The target is the ribosome hibernation promoting factor from Myxococcota.

Target sequence: MEVSFTFRQVEPSEGVKNYAREKIAKLQKYLRAPLTADVILSVERHLQTVEVMVHGDGHRFAGTHQSEDMYASIDLVIDKIDRQIRDDKDASADRRKHSGGISQMSGKTEK

Starting antibody Fv, with its heavy chain (HC) and light chain (LC) each numbered sequentially: VH: EVTLKESGPALVKPTQTLTLTCTFSGFSLSEPGVGVGWIRQPPGKALEWLANISGDDQKSYNPSLKNRLTISKDTSKNQVVLTMTNMDPVDTATYYCARRGKLAFGVWGQGTMVTVSS VL: DIQMTQSPSSLSASVGDRVTITCLASEDIDDSLAWYQQKPGKAPKLLIYAADNLESGVPSRFSGSGSGTDYTLTISSLQPEDFATYYCQQTLRSPWTFGGGTKVEIK

Predicted complex (target, then binder):
Amino acid sequence: MEVSFTFRQVEPSEGVKNYAREKIAKLQKYLRAPLTADVILSVERHLQTVEVMVHGDGHRFAGTHQSEDMYASIDLVIDKIDRQIRDDKDASADRRKHSGGISQMSGKTEK
Amino acid sequence: EVTLKESGPALVKPTQTLTLTCTFSGFSLSEPGVGVGWIRQPPGKALEWLANISGDDQKSYNPSLKNRLTISKDTSKNQVVLTMTNMDPVDTATYYCARRGKLAFGVWGQGTMVTVSS
Amino acid sequence: DIQMTQSPSSLSASVGDRVTITCLASEDIDDSLAWYQQKPGKAPKLLIYAADNLESGVPSRFSGSGSGTDYTLTISSLQPEDFATYYCQQTLRSPWTFGGGTKVEIK
């Protein structure tokens, strides 16, 4: 697992980095190969924004969130990405159930 | 398992100071992004947020009540304390403490009914 | 202070109905909105946080949507245990104000 951090208009923090690494690491359970992640943390006025891009298993997942609490913004963006990964797995499973050889012909009618 | 429980008097006379204690378990207020807040609900009425304290000792108060409210914590006892001065019959309500995380109150105590009456 | 206007104040519905509850903020709250369910004599229970995130253990028939000032809680197929009062709360900026509540009753 490899995570890069960019701090914009905000002091870098090892506490914030470690927290984000711990939360991102929990996504690895959904992915076969080691994931990579890019994290951008920024502050504008009183809003603390976290943007995360995760690459794993040939897929790309992304999220952003802002709040008055950097830790809350990290939690919420990771929850969004967690949901994207789980939804991607569910959609893939559904396609396999409905794709008994014909899904590529008319995706909407094969639901 | 995360739990919270409110304790304090069920009856308070007008002008007295109310002291409520929230005793919690299953989490620590030293965790990043975690807080404990107080919310009240008069009988048959909507919820009203009162105050919050976070692990880094940041405190926030409902400004309509801020001159009456004080919130504090005792991390070693897993407790948060709310005091509310100059109680009035309109303050009769059920008082809840709740854990705040991810910008929401995810776990609540059962609540304690406080009646303000002579 | 950010005002939260919740509508309707009450509604009657049958089991199986799709129910929609609306919450309007007086200013943009940036998806910082929570939804709670409360049954008589009980504490509120968190359903949705950050506008559209389903709390763990909450049935998937509950969903949140919206952005900016307009937010919606939807129950796709109402169940007997869903008859309760529902509250929204903005969580962007203190005081973290609640909506007035919506009572969902049996028709």

All structures and binding outcomes here are computed predictions, not measurements.

Problem: Briefly, what does HC S54→F do to predicted binding?

Solution: It impairs it greatly. HC S54, in CDR-H2, has no stable contact with the target, and with phenylalanine there the complex cannot be modelled with confidence. The bulky ring may disturb the neighbouring loops, but no lost serine contact explains the result. The starting design stays.

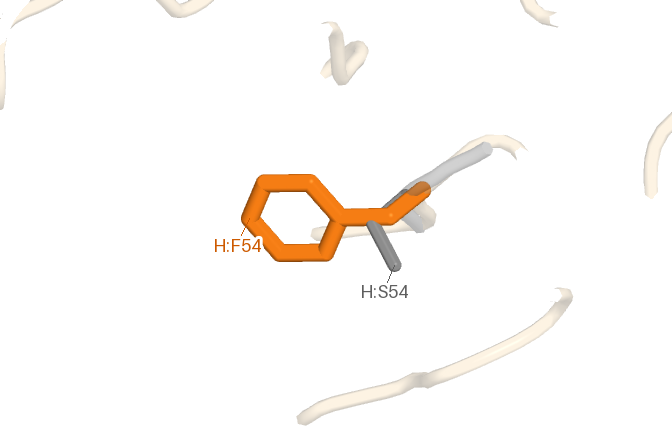
HC S54→F is laid onto the earlier design's pose, with the old side chain gray and the new one orange; target residues, blue in other close-ups, are too distant to appear. Each close-up shows one of several predicted models, with close polar atoms joined by dashes; a bond that most other predictions lack is treated as absent in the text.

Problem: A quick check on LC N53→S: is the prediction a gain, a loss or a wash?

Solution: A wash. This CDR-L2 asparagine only grazes target R83, and serine does the same. Exchanging one small polar side chain for another seems to matter little at the rim, and the mutation is not kept.

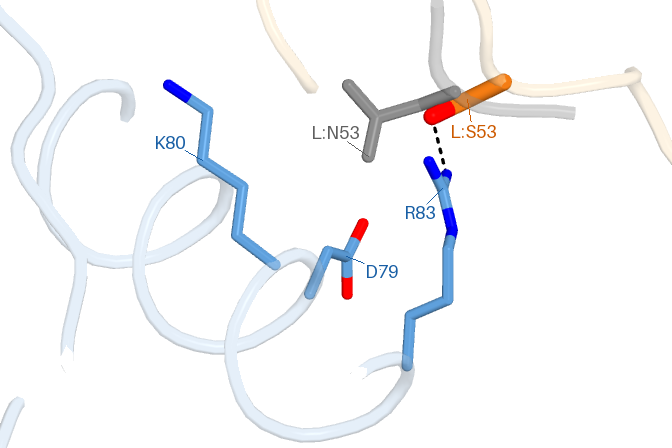
LC N53→S is shown with target D79, K80 and R83.

Problem: Is the target expected to be bound less tightly after HC K102→Y?

Solution: Yes, far less tightly. HC K102, in CDR-H3, lies against target D75, L76 and D79 and forms a salt bridge with D79. The tyrosine candidate has no reliable pose. This acidic stretch of helix probably favors a positive charge on a flexible stalk, which a neutral, rigid ring cannot supply. Lysine stays.

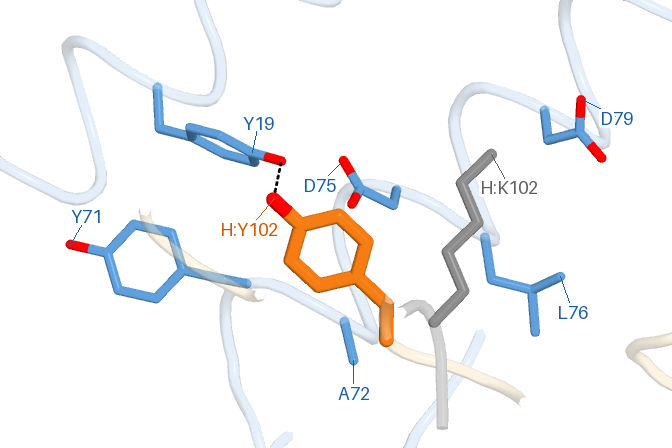
HC K102→Y is shown with target Y19, Y71, A72, D75, L76 and D79.

Problem: In brief, how does LC L92→I affect modelled binding?

Solution: It has essentially no effect. At this CDR-L3 position, either hydrophobic isomer rests against target L47. A salt bridge appears between LC R93 and target E68, but it brings no clear overall benefit, so the candidate is set aside.

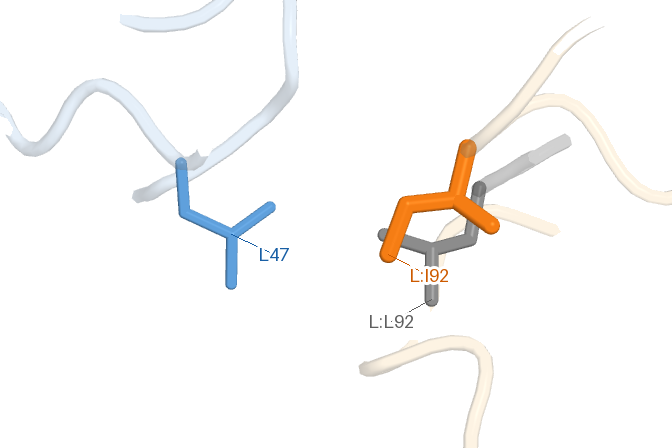
LC L92→I is shown beside target L47.

Problem: Is LC Y49→A a predicted gain, loss or wash?

Solution: A loss. Although it is a framework residue, LC Y49 covers target L76 and hydrogen-bonds to target D79. Alanine has neither the ring nor the hydroxyl, and no trustworthy pose emerges for this candidate. Removing both features is the likely cost, and tyrosine is retained.

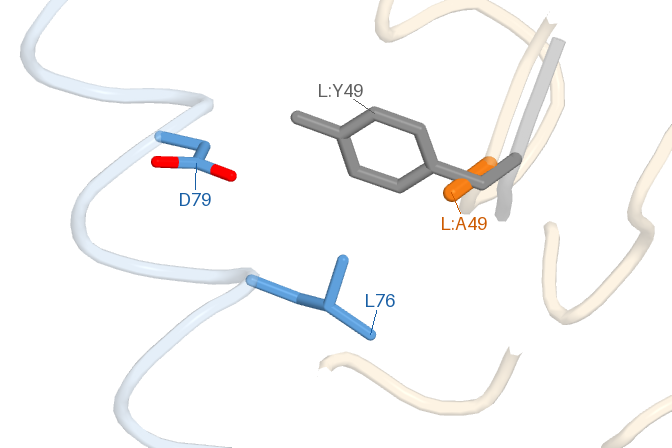
LC Y49→A is shown with target L76 and D79.

Problem: Will the modelled hold on the target loosen after HC G33→N?

Solution: No, it stays about as tight. The glycine, in CDR-H1, just brushes target D69 and Y71. Asparagine packs against target Y19 and hydrogen-bonds to it, but neighbouring HC P32 loses its own contact with that ring. The two changes may cancel, and the mutation is not carried forward.

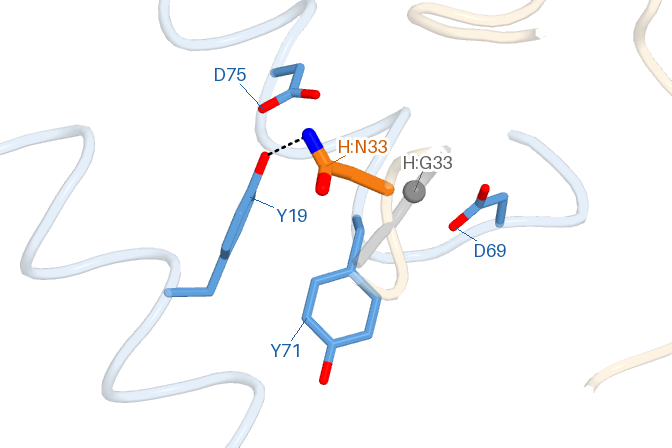
HC G33→N is shown with target Y19, D69, Y71 and D75.

Problem: Briefly, what does LC Y49→D mean for predicted binding?

Solution: It impairs it. Aspartate hardly reaches target L76, the tyrosine's hydrogen bond to target D79 is gone, and LC A50 also loses its packing against L76. As with alanine, a short side chain apparently cannot stand in for the ring, and a negative charge near D79 may add to the penalty. The starting design remains the best design so far.

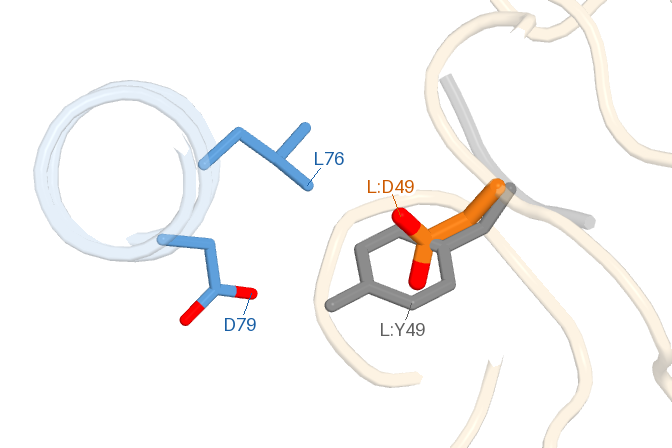
LC Y49→D is shown with target L76 and D79.

Problem: A quick check on HC K102→R: computed gain, loss or wash?

Solution: A wash. Arginine preserves the salt bridge to target D79 and the packing against D75 and L76, though it comes close to the like charge of target K23. Set beside the tyrosine result, this suggests that a long, positive side chain matters more than which one is used. Lysine is kept.

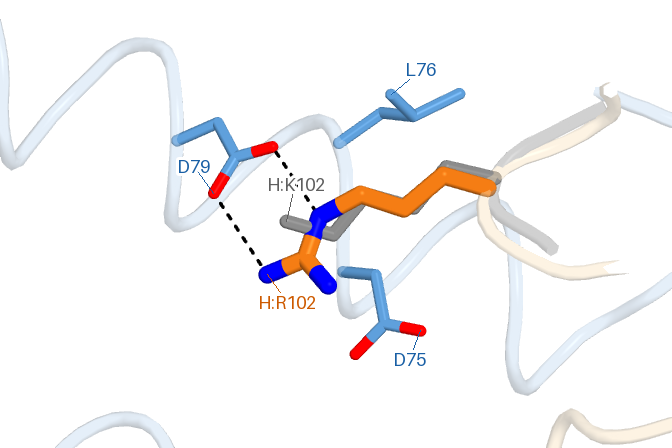
HC K102→R is shown with target D75, L76 and D79.

Problem: Is the target predicted to be held less tightly after LC D31→E?

Solution: No, about equally tightly. LC D31, in CDR-L1, has no lasting contact with the target. Glutamate carries the same charge one carbon farther, yet it only skims target K80 and forms no salt bridge. The mutation is dropped.

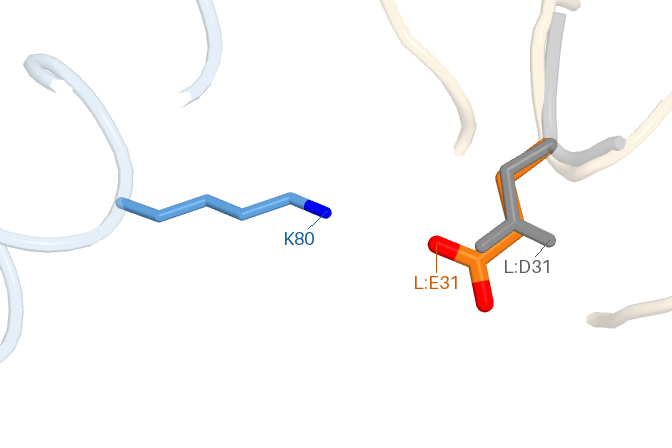
LC D31→E is shown near target K80.

Problem: In short, how does LC S32→N change predicted binding?

Solution: It improves it greatly. Serine at this CDR-L1 position scarcely meets target Q66, whereas asparagine hydrogen-bonds to target H65 and to the backbone of Q66. The longer amide, which can both donate and accept hydrogen bonds, appears well matched to this strand. A backbone partner has little freedom to move, which may help fix the loop in place. This candidate becomes the best design so far.

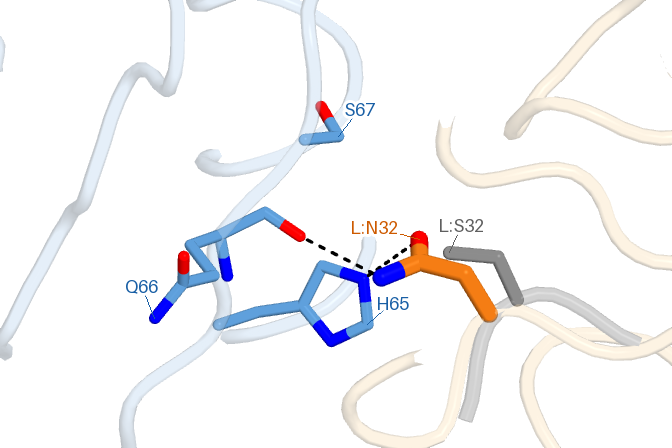
LC S32→N is shown with target H65, Q66 and S67.

Problem: On that background, is HC L103→Y a modelled gain, loss or wash?

Solution: A large loss. HC L103, in CDR-H3, nestles against target S67, A72 and L76. Tyrosine packs against A72, D75 and L76 and hydrogen-bonds to D75, but the binder shifts on the target. HC K102 picks up contacts with target Y19, Y71 and A72 while losing D75, and HC P32 comes off both Y19 and Y71. The ring seems too large for the leucine's niche, and the new contacts do not compensate. Leucine stays.

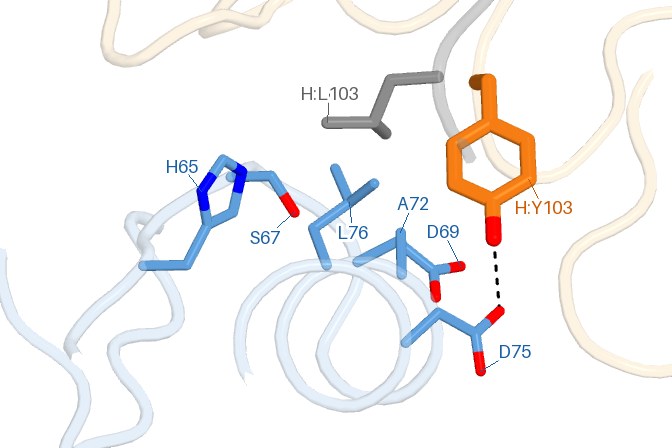
HC L103→Y is shown with target H65, S67, D69, A72, D75 and L76.

Problem: Should we expect the target to be bound less tightly after LC D30→Y?

Solution: No, the prediction is tighter binding. The CDR-L1 aspartate touches target Q66 and hydrogen-bonds to it. Tyrosine gives up that bond but lies across both Q66 and target L47. Meanwhile, HC L103 no longer packs against target S67, nor LC L92 against L47. Covering the hydrophobic L47 with a broad ring plausibly outweighs these losses. LC Y30 joins LC N32 in the best design so far.

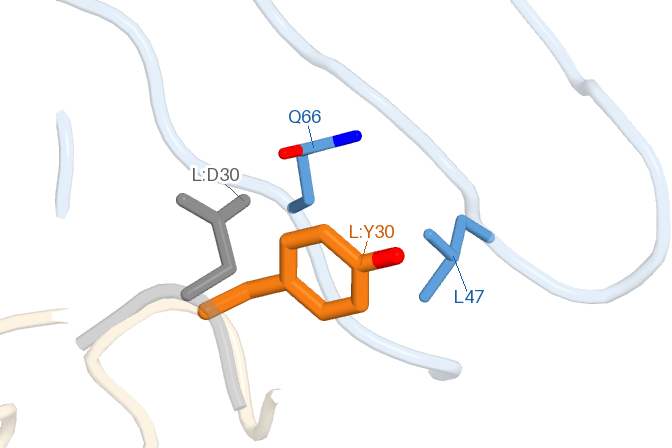
LC D30→Y is shown with target L47 and Q66.

Problem: Briefly, what does HC L103→I do to computed binding?

Solution: It impairs it. Leucine now contacts target A72 and L76, and isoleucine keeps only L76. New packing between LC L92 and target S67 does not make up the difference. The isomers are similarly hydrophobic, so shape is the likely cause: isoleucine branches nearer the backbone and puts less bulk at its tip. The candidate is set aside.

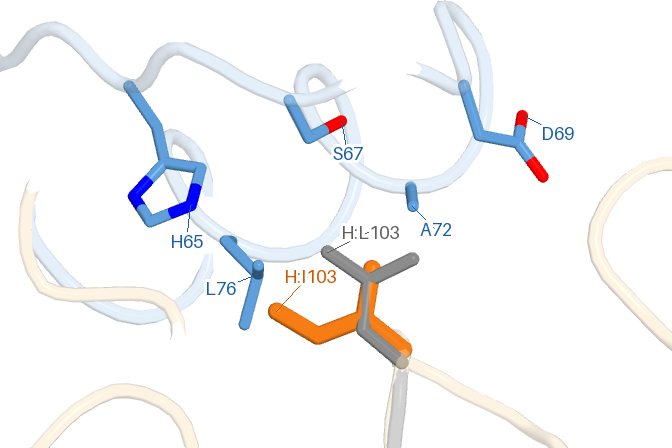
HC L103→I is shown with target H65, S67, D69, A72 and L76.

Problem: A quick check on HC G33→V: predicted gain, loss or wash?

Solution: A wash. Valine turns glycine's faint contact with target Y71 into packing, but HC P32 loses target Y19 and Y71, and HC K102 loses target D75. As with asparagine, a side chain here seems to gain contact at its neighbours' expense. Glycine remains.

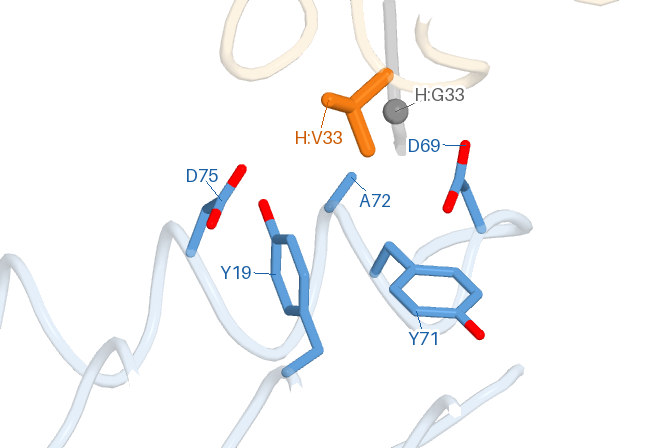
HC G33→V is shown with target Y19, D69, Y71, A72 and D75.

Problem: Will predicted binding be less tight after HC L103→K?

Solution: Yes, much less tight. Lysine reaches target S67 and A72 but gives up leucine's contact with L76. It also brings a charge into a largely nonpolar spot without forming a salt bridge, which is probably costly because charged groups prefer water. Leucine is retained.

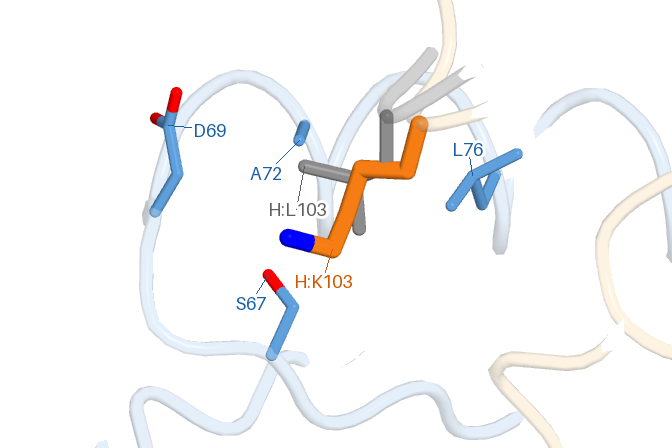
HC L103→K is shown with target S67, D69, A72 and L76.

Problem: In brief, how does LC D31→T affect modelled binding?

Solution: It makes no real difference. In the best design so far, the aspartate has only glancing contact with target H65 and K80, and so does threonine. Together with the glutamate candidate, this suggests that neither charge nor length counts for much here. Aspartate stays.

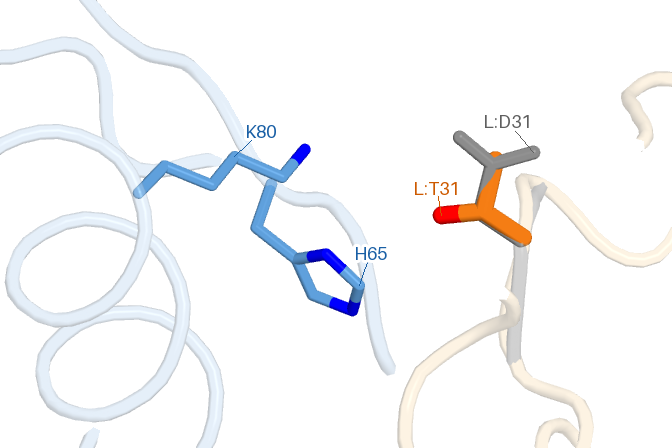
LC D31→T is shown with target H65 and K80.

Problem: Does HC P32→M come out as a computed gain, loss or wash?

Solution: A wash. This CDR-H1 proline sits against target Y19 and Y71, and methionine meets the same pair. The two aromatic rings appear to accept either nonpolar partner, and proline is kept.

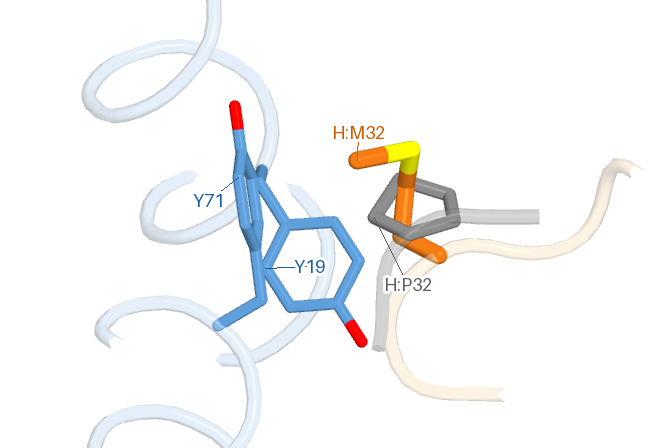
HC P32→M is shown with target Y19 and Y71.

Problem: Is the target expected to be bound less tightly after LC L92→G?

Solution: No, more tightly. With LC Y30 in place, the leucine only brushes target L47, S67 and E68, and glycine keeps just a faint contact with E68. The gains lie elsewhere: HC R100 forms a salt bridge with target D69, and LC S94 makes a backbone hydrogen bond with E68, while LC D52 and LC N53 lose hydrogen bonds to target R83. Removing an underused side chain may let CDR-L3 and CDR-H3 settle against the target's acidic loop, which the equally bulky isoleucine would not be expected to allow. The mutation is kept.

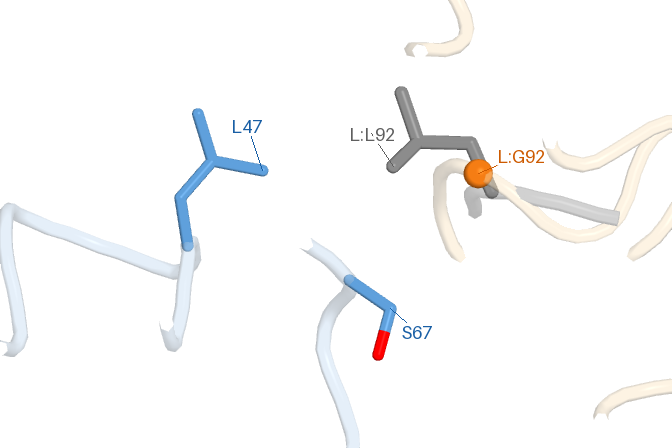
LC L92→G is shown with target L47 and S67.

The best design overall carries LC D30→Y/S32→N/L92→G. It is predicted to bind far better than the starting design, and its interface is modelled with confidence.

Final sequence: VH: EVTLKESGPALVKPTQTLTLTCTFSGFSLSEPGVGVGWIRQPPGKALEWLANISGDDQKSYNPSLKNRLTISKDTSKNQVVLTMTNMDPVDTATYYCARRGKLAFGVWGQGTMVTVSS VL: DIQMTQSPSSLSASVGDRVTITCLASEDIYDNLAWYQQKPGKAPKLLIYAADNLESGVPSRFSGSGSGTDYTLTISSLQPEDFATYYCQQTGRSPWTFGGGTKVEIK

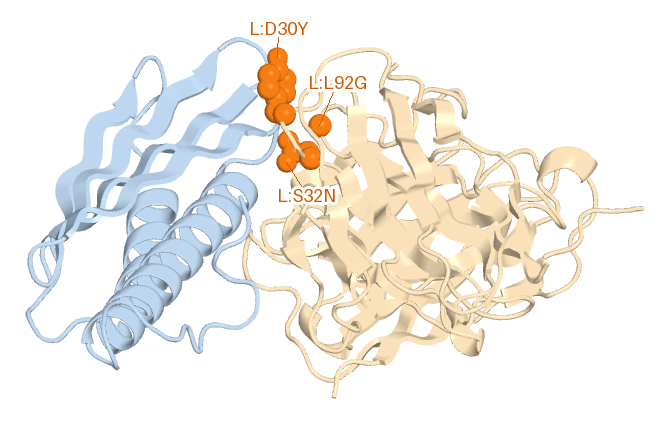
The whole final complex is shown with the target pale blue, the binder pale orange and the side chains that differ from the start as orange spheres.

Along the target helix bearing A72, D75, L76 and D79, the predictions favor a long, positive side chain at HC 102, either lysine or arginine, to pair with D79. They favor leucine at HC 103 to fit against A72 and L76, and tyrosine at LC 49 to cover L76 and hydrogen-bond to D79, with LC A50 packing alongside.

On the target's strands, they favor asparagine at LC 32 for hydrogen bonds to H65 and the Q66 backbone, and tyrosine at LC 30 to cover L47 and Q66. With those in place, glycine is preferred at LC 92, apparently making room for polar contacts with target E68 and D69. Proline or methionine at HC 32 suits target Y19 and Y71, while the mutations tried at HC 33, LC 31 and LC 53 make little difference.

The predictions argue against shortening LC Y49, trading the charge at HC 102 for an aromatic ring, placing phenylalanine at HC 54, or giving HC 103 a bulkier, differently branched or charged side chain. A new contact is best judged together with whatever the neighbouring residues give up to allow it.